Shaping a Minibinder Against the Prp Protease

A lone methionine, flexible and sulfur-bearing, distinguished the mostly helical binding site on our target, the ribosomal processing cysteine protease Prp from Tissierella. Facing it was a 93-residue minibinder. Every structure here was predicted, and every change in binding came from a computational assessment of those structures, with nothing measured.

Target sequence: MIKIKLFSDSLGNIKSYDIKGHANFAPFGEDIVCAAISVLSQTTLMGLVEVLQLQRNEIFYKIDEDTGYLNVELKNVKNERVLEKTQILLQTFKLGIESIRENYPGNVKIEYRRCDR

Starting binder sequence: SEEDALFLLGEALQLPIIGIIAAQSGVDVRELLKEQRKKIRRLLKRAKSPESFIRSVAEDTERLIEESGAEISESLRDAFRANEELNLRAVRQ

The predicted pose of the binder on its target:
Amino acid sequence: MIKIKLFSDSLGNIKSYDIKGHANFAPFGEDIVCAAISVLSQTTLMGLVEVLQLQRNEIFYKIDEDTGYLNVELKNVKNERVLEKTQILLQTFKLGIESIRENYPGNVKIEYRRCDR
Amino acid sequence: SEEDALFLLGEALQLPIIGIIAAQSGVDVRELLKEQRKKIRRLLKRAKSPESFIRSVAEDTERLIEESGAEISESLRDAFRANEELNLRAVRQ
Repeated sequence: MIKIKLFSDSLGNIKSYDIKGHANFAPFGEDIVCAAISVLSQTTLMGLVEVLQLQRNEIFYKIDEDTGYLNVELKNVKNERVLEKTQILLQTFKLGIESIRENYPGNVKIEYRRCDR
Repeated sequence: SEEDALFLLGEALQLPIIGIIAAQSGVDVRELLKEQRKKIRRLLKRAKSPESFIRSVAEDTERLIEESGAEISESLRDAFRANEELNLRAVRQ
């Protein structure tokens, strides 16, 4: 079971996601779903950092390979154009994981949380 | 089904790259996704094996990057190739 949390603000902007039970060592022979979520989540993070070039004060992320944990949080993204681009990536990520859950509801749980900031 | 799983895996490989292209160029991600889902379905139907399918999706994704003119760092390109290998291992079981 892979557990994904999406945190959105009151404007509908996705501000954070975390993933648990995603070992970047997807179990052999059993888990195409795990590989798909790994690819989606890691590439989205790299898009934010490497392509949109979010600075240290604009993004936080934590990776724990031993537990298969990934957390990504947007911070002080003040530029409206940059924020819009982050939402293109994050909403695309959301579409991907929702599609996987729709097809594999026993393998993926998505929790939608509100963050008031 | 196995076909649905393969489709989702191929889409997962390409979808974040589509998002990056859209973020850089301002094109509508939903229009780009619609076209790419059709192409991924065609690649799946023509594939001789799950491995050949994953390789064909990876090749198509690299073509998309070149055609779009999107600026993709070398570290992101390396990560994409590592993701292709992850997908290949997932289907070899």

Each step altered the best binder so far, which we will call the reference, and substitutions were carried forward only when they improved on it.

Step 1. P16L was strongly disfavored by the calculation. The proline, in the binder's first helix, had rested against the target's L40 and T43, and with leucine the binder could no longer be placed reliably. Leucine often suits a nonpolar surface, but here it probably needed more room than the compact ring had occupied.

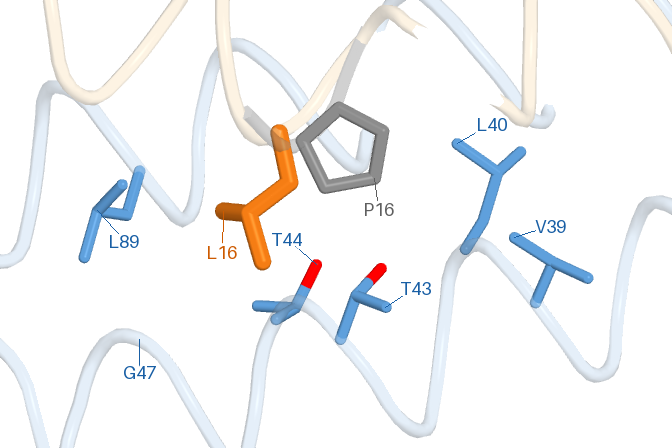
P16L, with the old side chain in gray, the new one in orange, and target residues including L40 and T43 in blue. These views use one predicted model apiece and draw its polar contacts as dashes; a bond that most other predictions lack is treated as absent in the text.

Step 2. L9Q and R30M together were predicted to be highly deleterious. Binder L9, on helix 1, had covered the target's I32, A35 and A36, whereas R30, on helix 2, had no stable partner. No convincing complex emerged. A polar amide on that greasy patch was the likelier culprit, although neither substitution was tested alone.

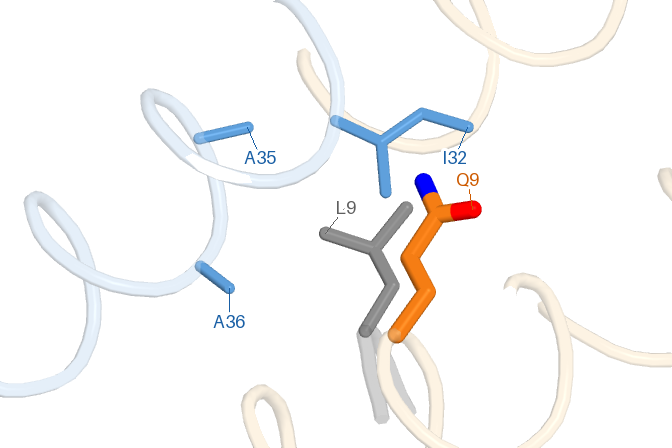
L9Q beside target residues I32, A35 and A36.

Step 3. E11Q with I17V, both in helix 1, was disfavored. Position 11 grazed the target's S99 as either acid or amide, while the shorter valine gave up a faint contact with target T43. Binder I20 also lost target G47 and L89, and binder N83 lost its hydrogen bond to T43, suggesting that two conservative changes had shifted how the binder sat.

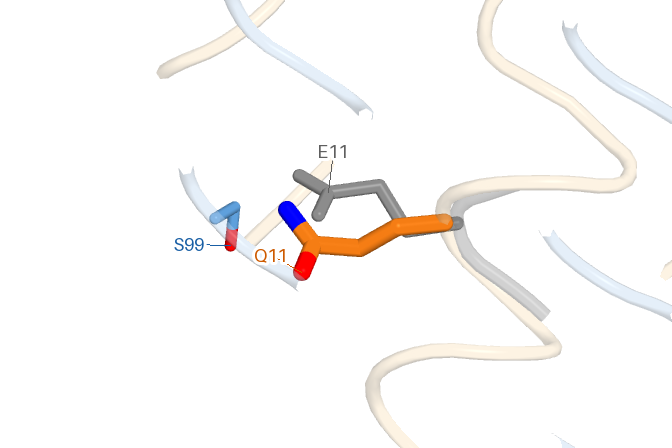
E11Q beside the target's S99.

Step 4. Q93H was predicted to be neutral, and the reference stood. The binder's last residue, in a loop, traded a glancing contact with target E30 for one with target F28. Neither side chain appeared engaged enough to matter.

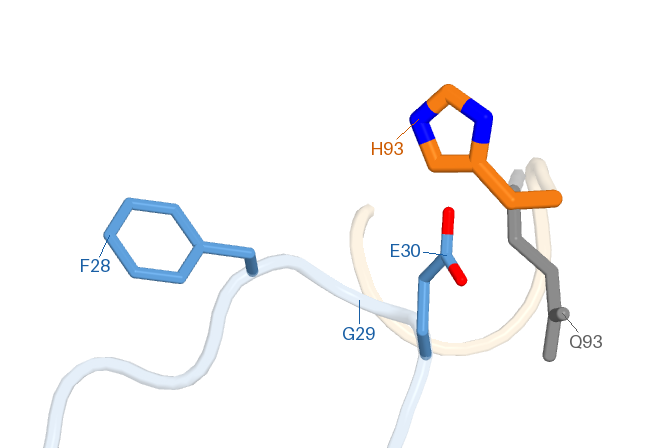
Q93H near target residues F28, G29 and E30.

Step 5. A79F was favored by the calculation and entered the reference. From helix 4, alanine had reached only the target's methionine, M46, but phenylalanine extended to Q42 and T43 as well. Binder L13 and V91 picked up target V39 and I32, respectively. The broader packing plausibly outweighed the loss of the hydrogen bond from binder N83 to target T43.

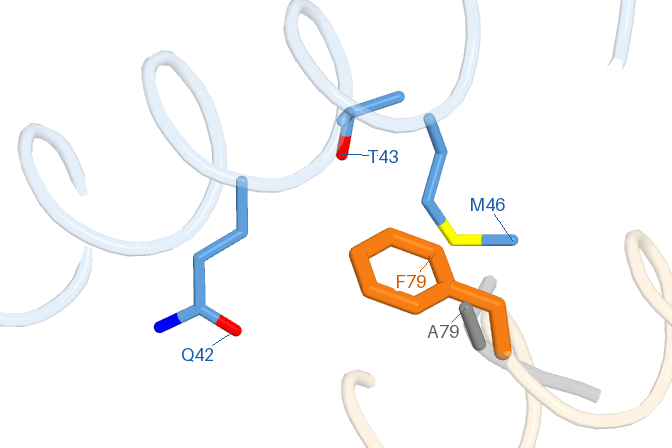
A79F with target residues Q42, T43 and M46.

Step 6. Next came A23G and R30K, which the calculation strongly disfavored. Alanine in helix 1 had nestled against target K85 and I88, which glycine hardly reached. Binder R30, lying against target L95 in this reference, lost that contact as lysine, and binder I20 parted from target G47. Glycine both removes a methyl group and loosens a helix, but either substitution could have contributed.

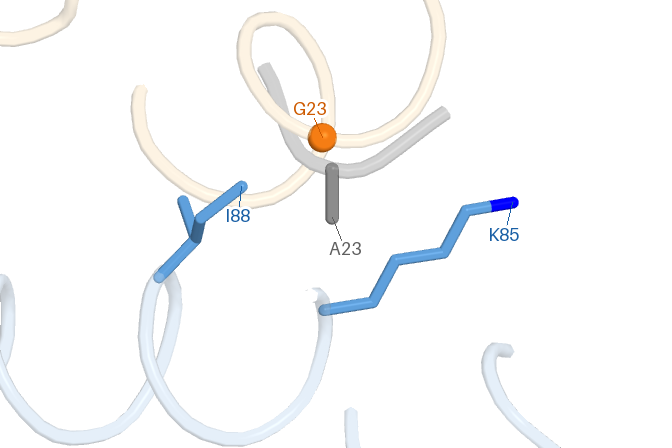
A23G opposite the target's K85 and I88.

Step 7. For Q24R, the predicted effect was severely deleterious. Glutamine in helix 1 had only brushed target V51, and arginine lay more fully against it, so the contacts alone did not explain the result. Holding a charge against a nonpolar valine may have been costly.

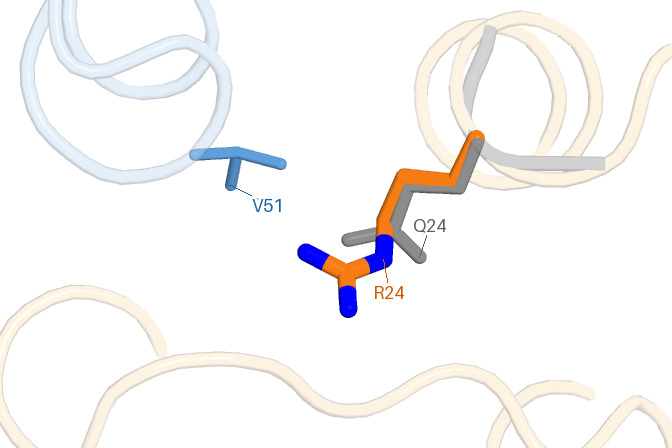
Q24R next to the target's V51.

Step 8. L15S combined with I20V was heavily disfavored. Along helix 1, L15 had engaged target L40 and T92, and I20 had fitted against target G47, V51 and L89. The variant had no dependable binding arrangement. Shrinking both side chains, and making one polar, presumably stripped too much from the hydrophobic center, though their shares could not be separated.

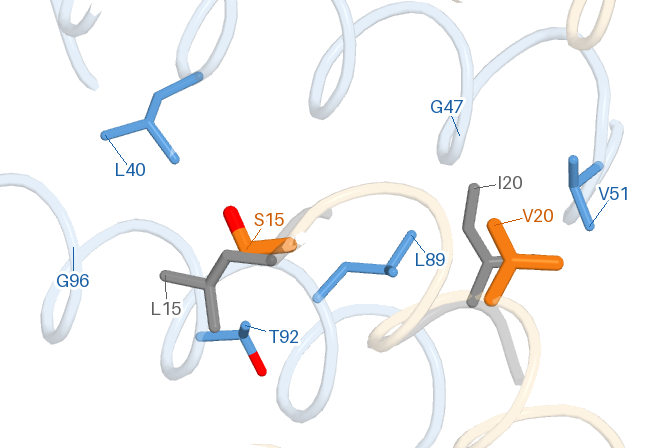
L15S and I20V overlaid on the earlier design's pose, with target residues L40, G47, V51, L89, T92 and G96.

Step 9. A12G and R92K were predicted to be very deleterious. Alanine in helix 1 had sat snugly on target A36 and L40, whereas glycine merely skimmed V39 and L40. Position 92, in helix 4, had no lasting contact either way. Binder N83 regained its hydrogen bond, but binder L13 and V91 lost their packing, and the backbone hydrogen bond between binder A5 and target Y104 disappeared. The missing methyl group seemed the more likely cause.

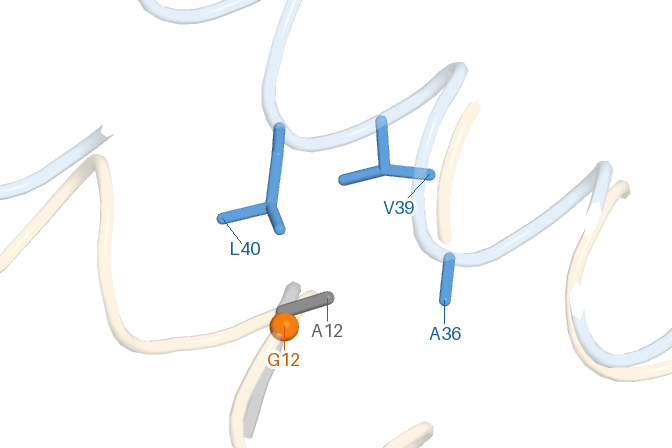
A12G among target residues A36, V39 and L40.

Step 10. A22V was sharply disfavored by the calculation. Valine turned a marginal helix 1 contact with target I88 into real packing. Elsewhere, binder Q93 gained target E30 while binder V91 lost target I32. These exchanges offered no clear explanation, though valine's branch near the backbone suits a helix less well than alanine's methyl.

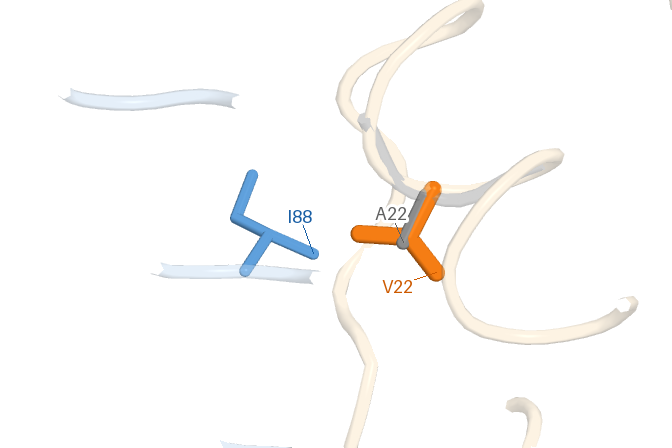
A22V beside the target's I88.

Step 11. With V91L, the prediction was deleterious. Both side chains met target I32 from helix 4, but binder L8 lost its contact with target I100. The longer leucine may have nudged the binder without adding a partner of its own.

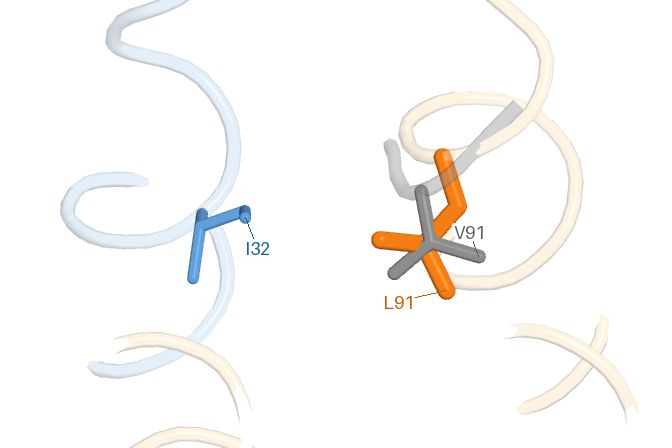
V91L next to the target's I32.

Step 12. I72L and F79L were predicted to be beneficial, and both joined the reference. Position 72, in a loop, had no consistent target contact before or after. Leucine 79 kept target Q42 and M46 but released T43, which again formed a hydrogen bond with binder N83. Binder A23 gained target L89 and binder L86 gained target A35, while binder L13 and V91 lost their packing. Leucine perhaps covered the methionine while leaving room for the hydrogen bond, but I72L could also have helped.

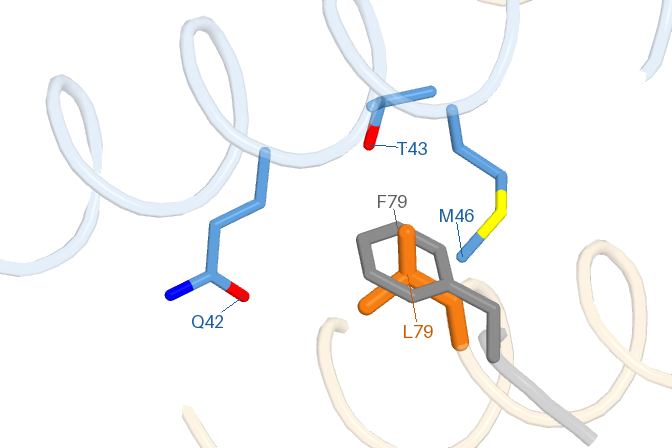
F79L with target residues Q42, T43 and M46.

Step 13. P16S was disfavored. Serine preserved the proline's contacts with target L40 and T43, and binder L79 even gained T43, so no lost contact accounted for the result. A small polar side chain seemed to fit, yet probably matched L40 less well than the nonpolar ring did.

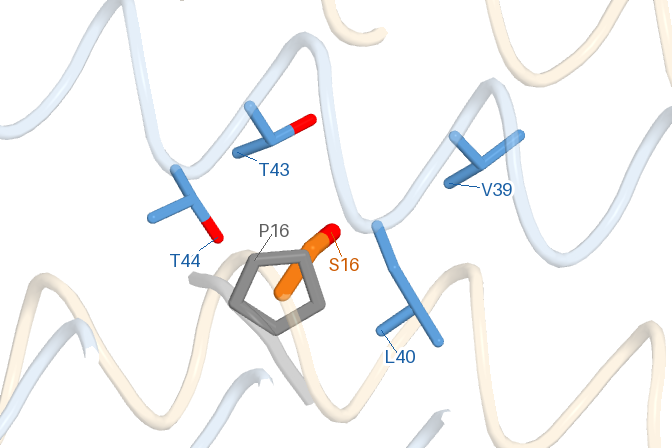
P16S facing target residues V39, L40, T43 and T44.

Step 14. P16Y was predicted to be strongly deleterious. Where proline had tucked against target L40 and T43, tyrosine left the model without a trustworthy complex. Taken with leucine and serine, this suggested a tight space in which bulk cost more than polarity.

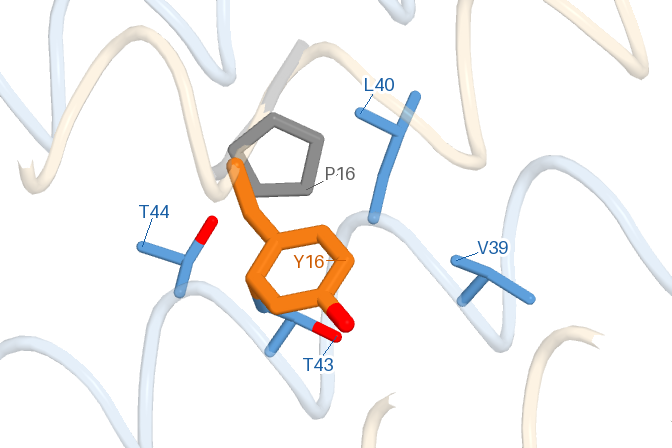
P16Y facing target residues V39, L40, T43 and T44.

Step 15. L33E was disfavored by the calculation. Leucine in helix 2 had lightly touched target L95; glutamate did not, and a backbone hydrogen bond between binder S1 and target Y104 also went. A charge may have suited neither this nonpolar edge nor the binder's own packing.

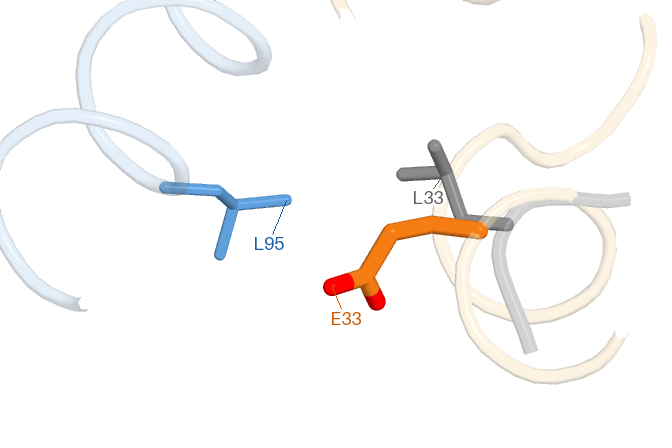
L33E near the target's L95.

Step 16. L33I paired with A90V was favored and became the reference. Isoleucine 33 remained peripheral, grazing target T92 as well as L95. In helix 4, alanine 90 had hovered near target D31, I32 and A35, and valine settled onto I32. Binder V29 gained target I88 and binder S75 gained target M46, although binder S1 lost its hydrogen bond and binder A23 lost target L89. Better nonpolar coverage at the edges was a plausible reason, with neither substitution isolated.

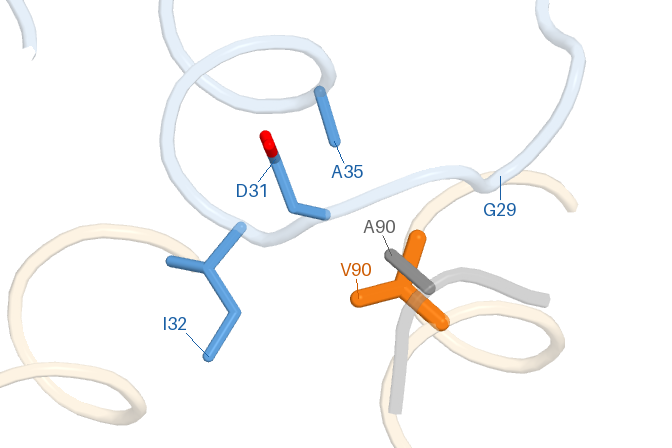
A90V with target residues G29, D31, I32 and A35.

Step 17. D4K and R77L came out neutral in the calculation and were not kept. Lysine in helix 1 leaned on target N103, which aspartate had scarcely reached, and position 77 in helix 4 still had no regular partner. Binder A5 gained a backbone hydrogen bond with target Y104, and binder S75 moved from target M46 to E50. The added contacts brought no evident net gain.

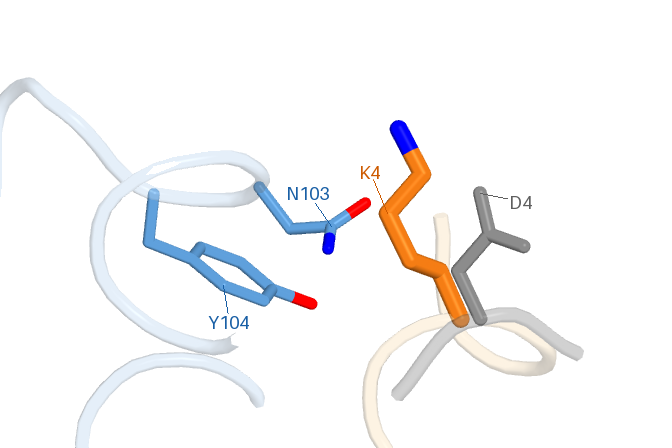
D4K beside the target's N103 and Y104.

The best design was therefore the one from step 16, carrying L33I, I72L, A79L and A90V. The calculation strongly favored it over the start, and its interface was predicted with confidence.

Final binder sequence: SEEDALFLLGEALQLPIIGIIAAQSGVDVRELIKEQRKKIRRLLKRAKSPESFIRSVAEDTERLIEESGAELSESLRDLFRANEELNLRVVRQ

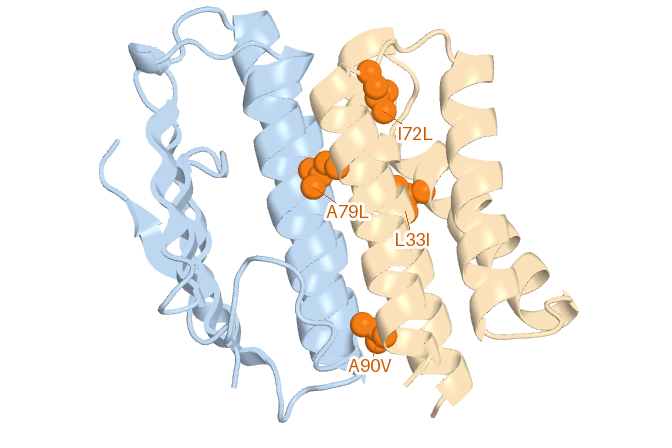
The whole final complex, with the target in pale blue, the binder in pale orange, and side chains that differ from the start as orange spheres.

So what did this target want? The predictions favored a closely fitted nonpolar face on binder helix 1. There, L8 lay against target I100 and Y104, L9 against I32, A35 and A36, L15 against L40 and T92, and I20 against G47, V51 and L89. Among these larger side chains, compact ones were preferred: proline at binder position 16, alanine at 22 and, judging from paired substitutions, alanine at 12 and 23.

On helix 4, the predictions favored a hydrophobic residue larger than alanine at 79, covering target Q42 and M46, and valines at 90 and 91 near target I32, though 90 was tested only in a pair. The hydrogen bond from binder N83 to target T43 was present in the best design but did not track the outcomes. The changes to avoid, by these predictions, were bulk at binder positions 16 and 22, charge at 24 or 33, and probably glycine or polar side chains within the nonpolar face.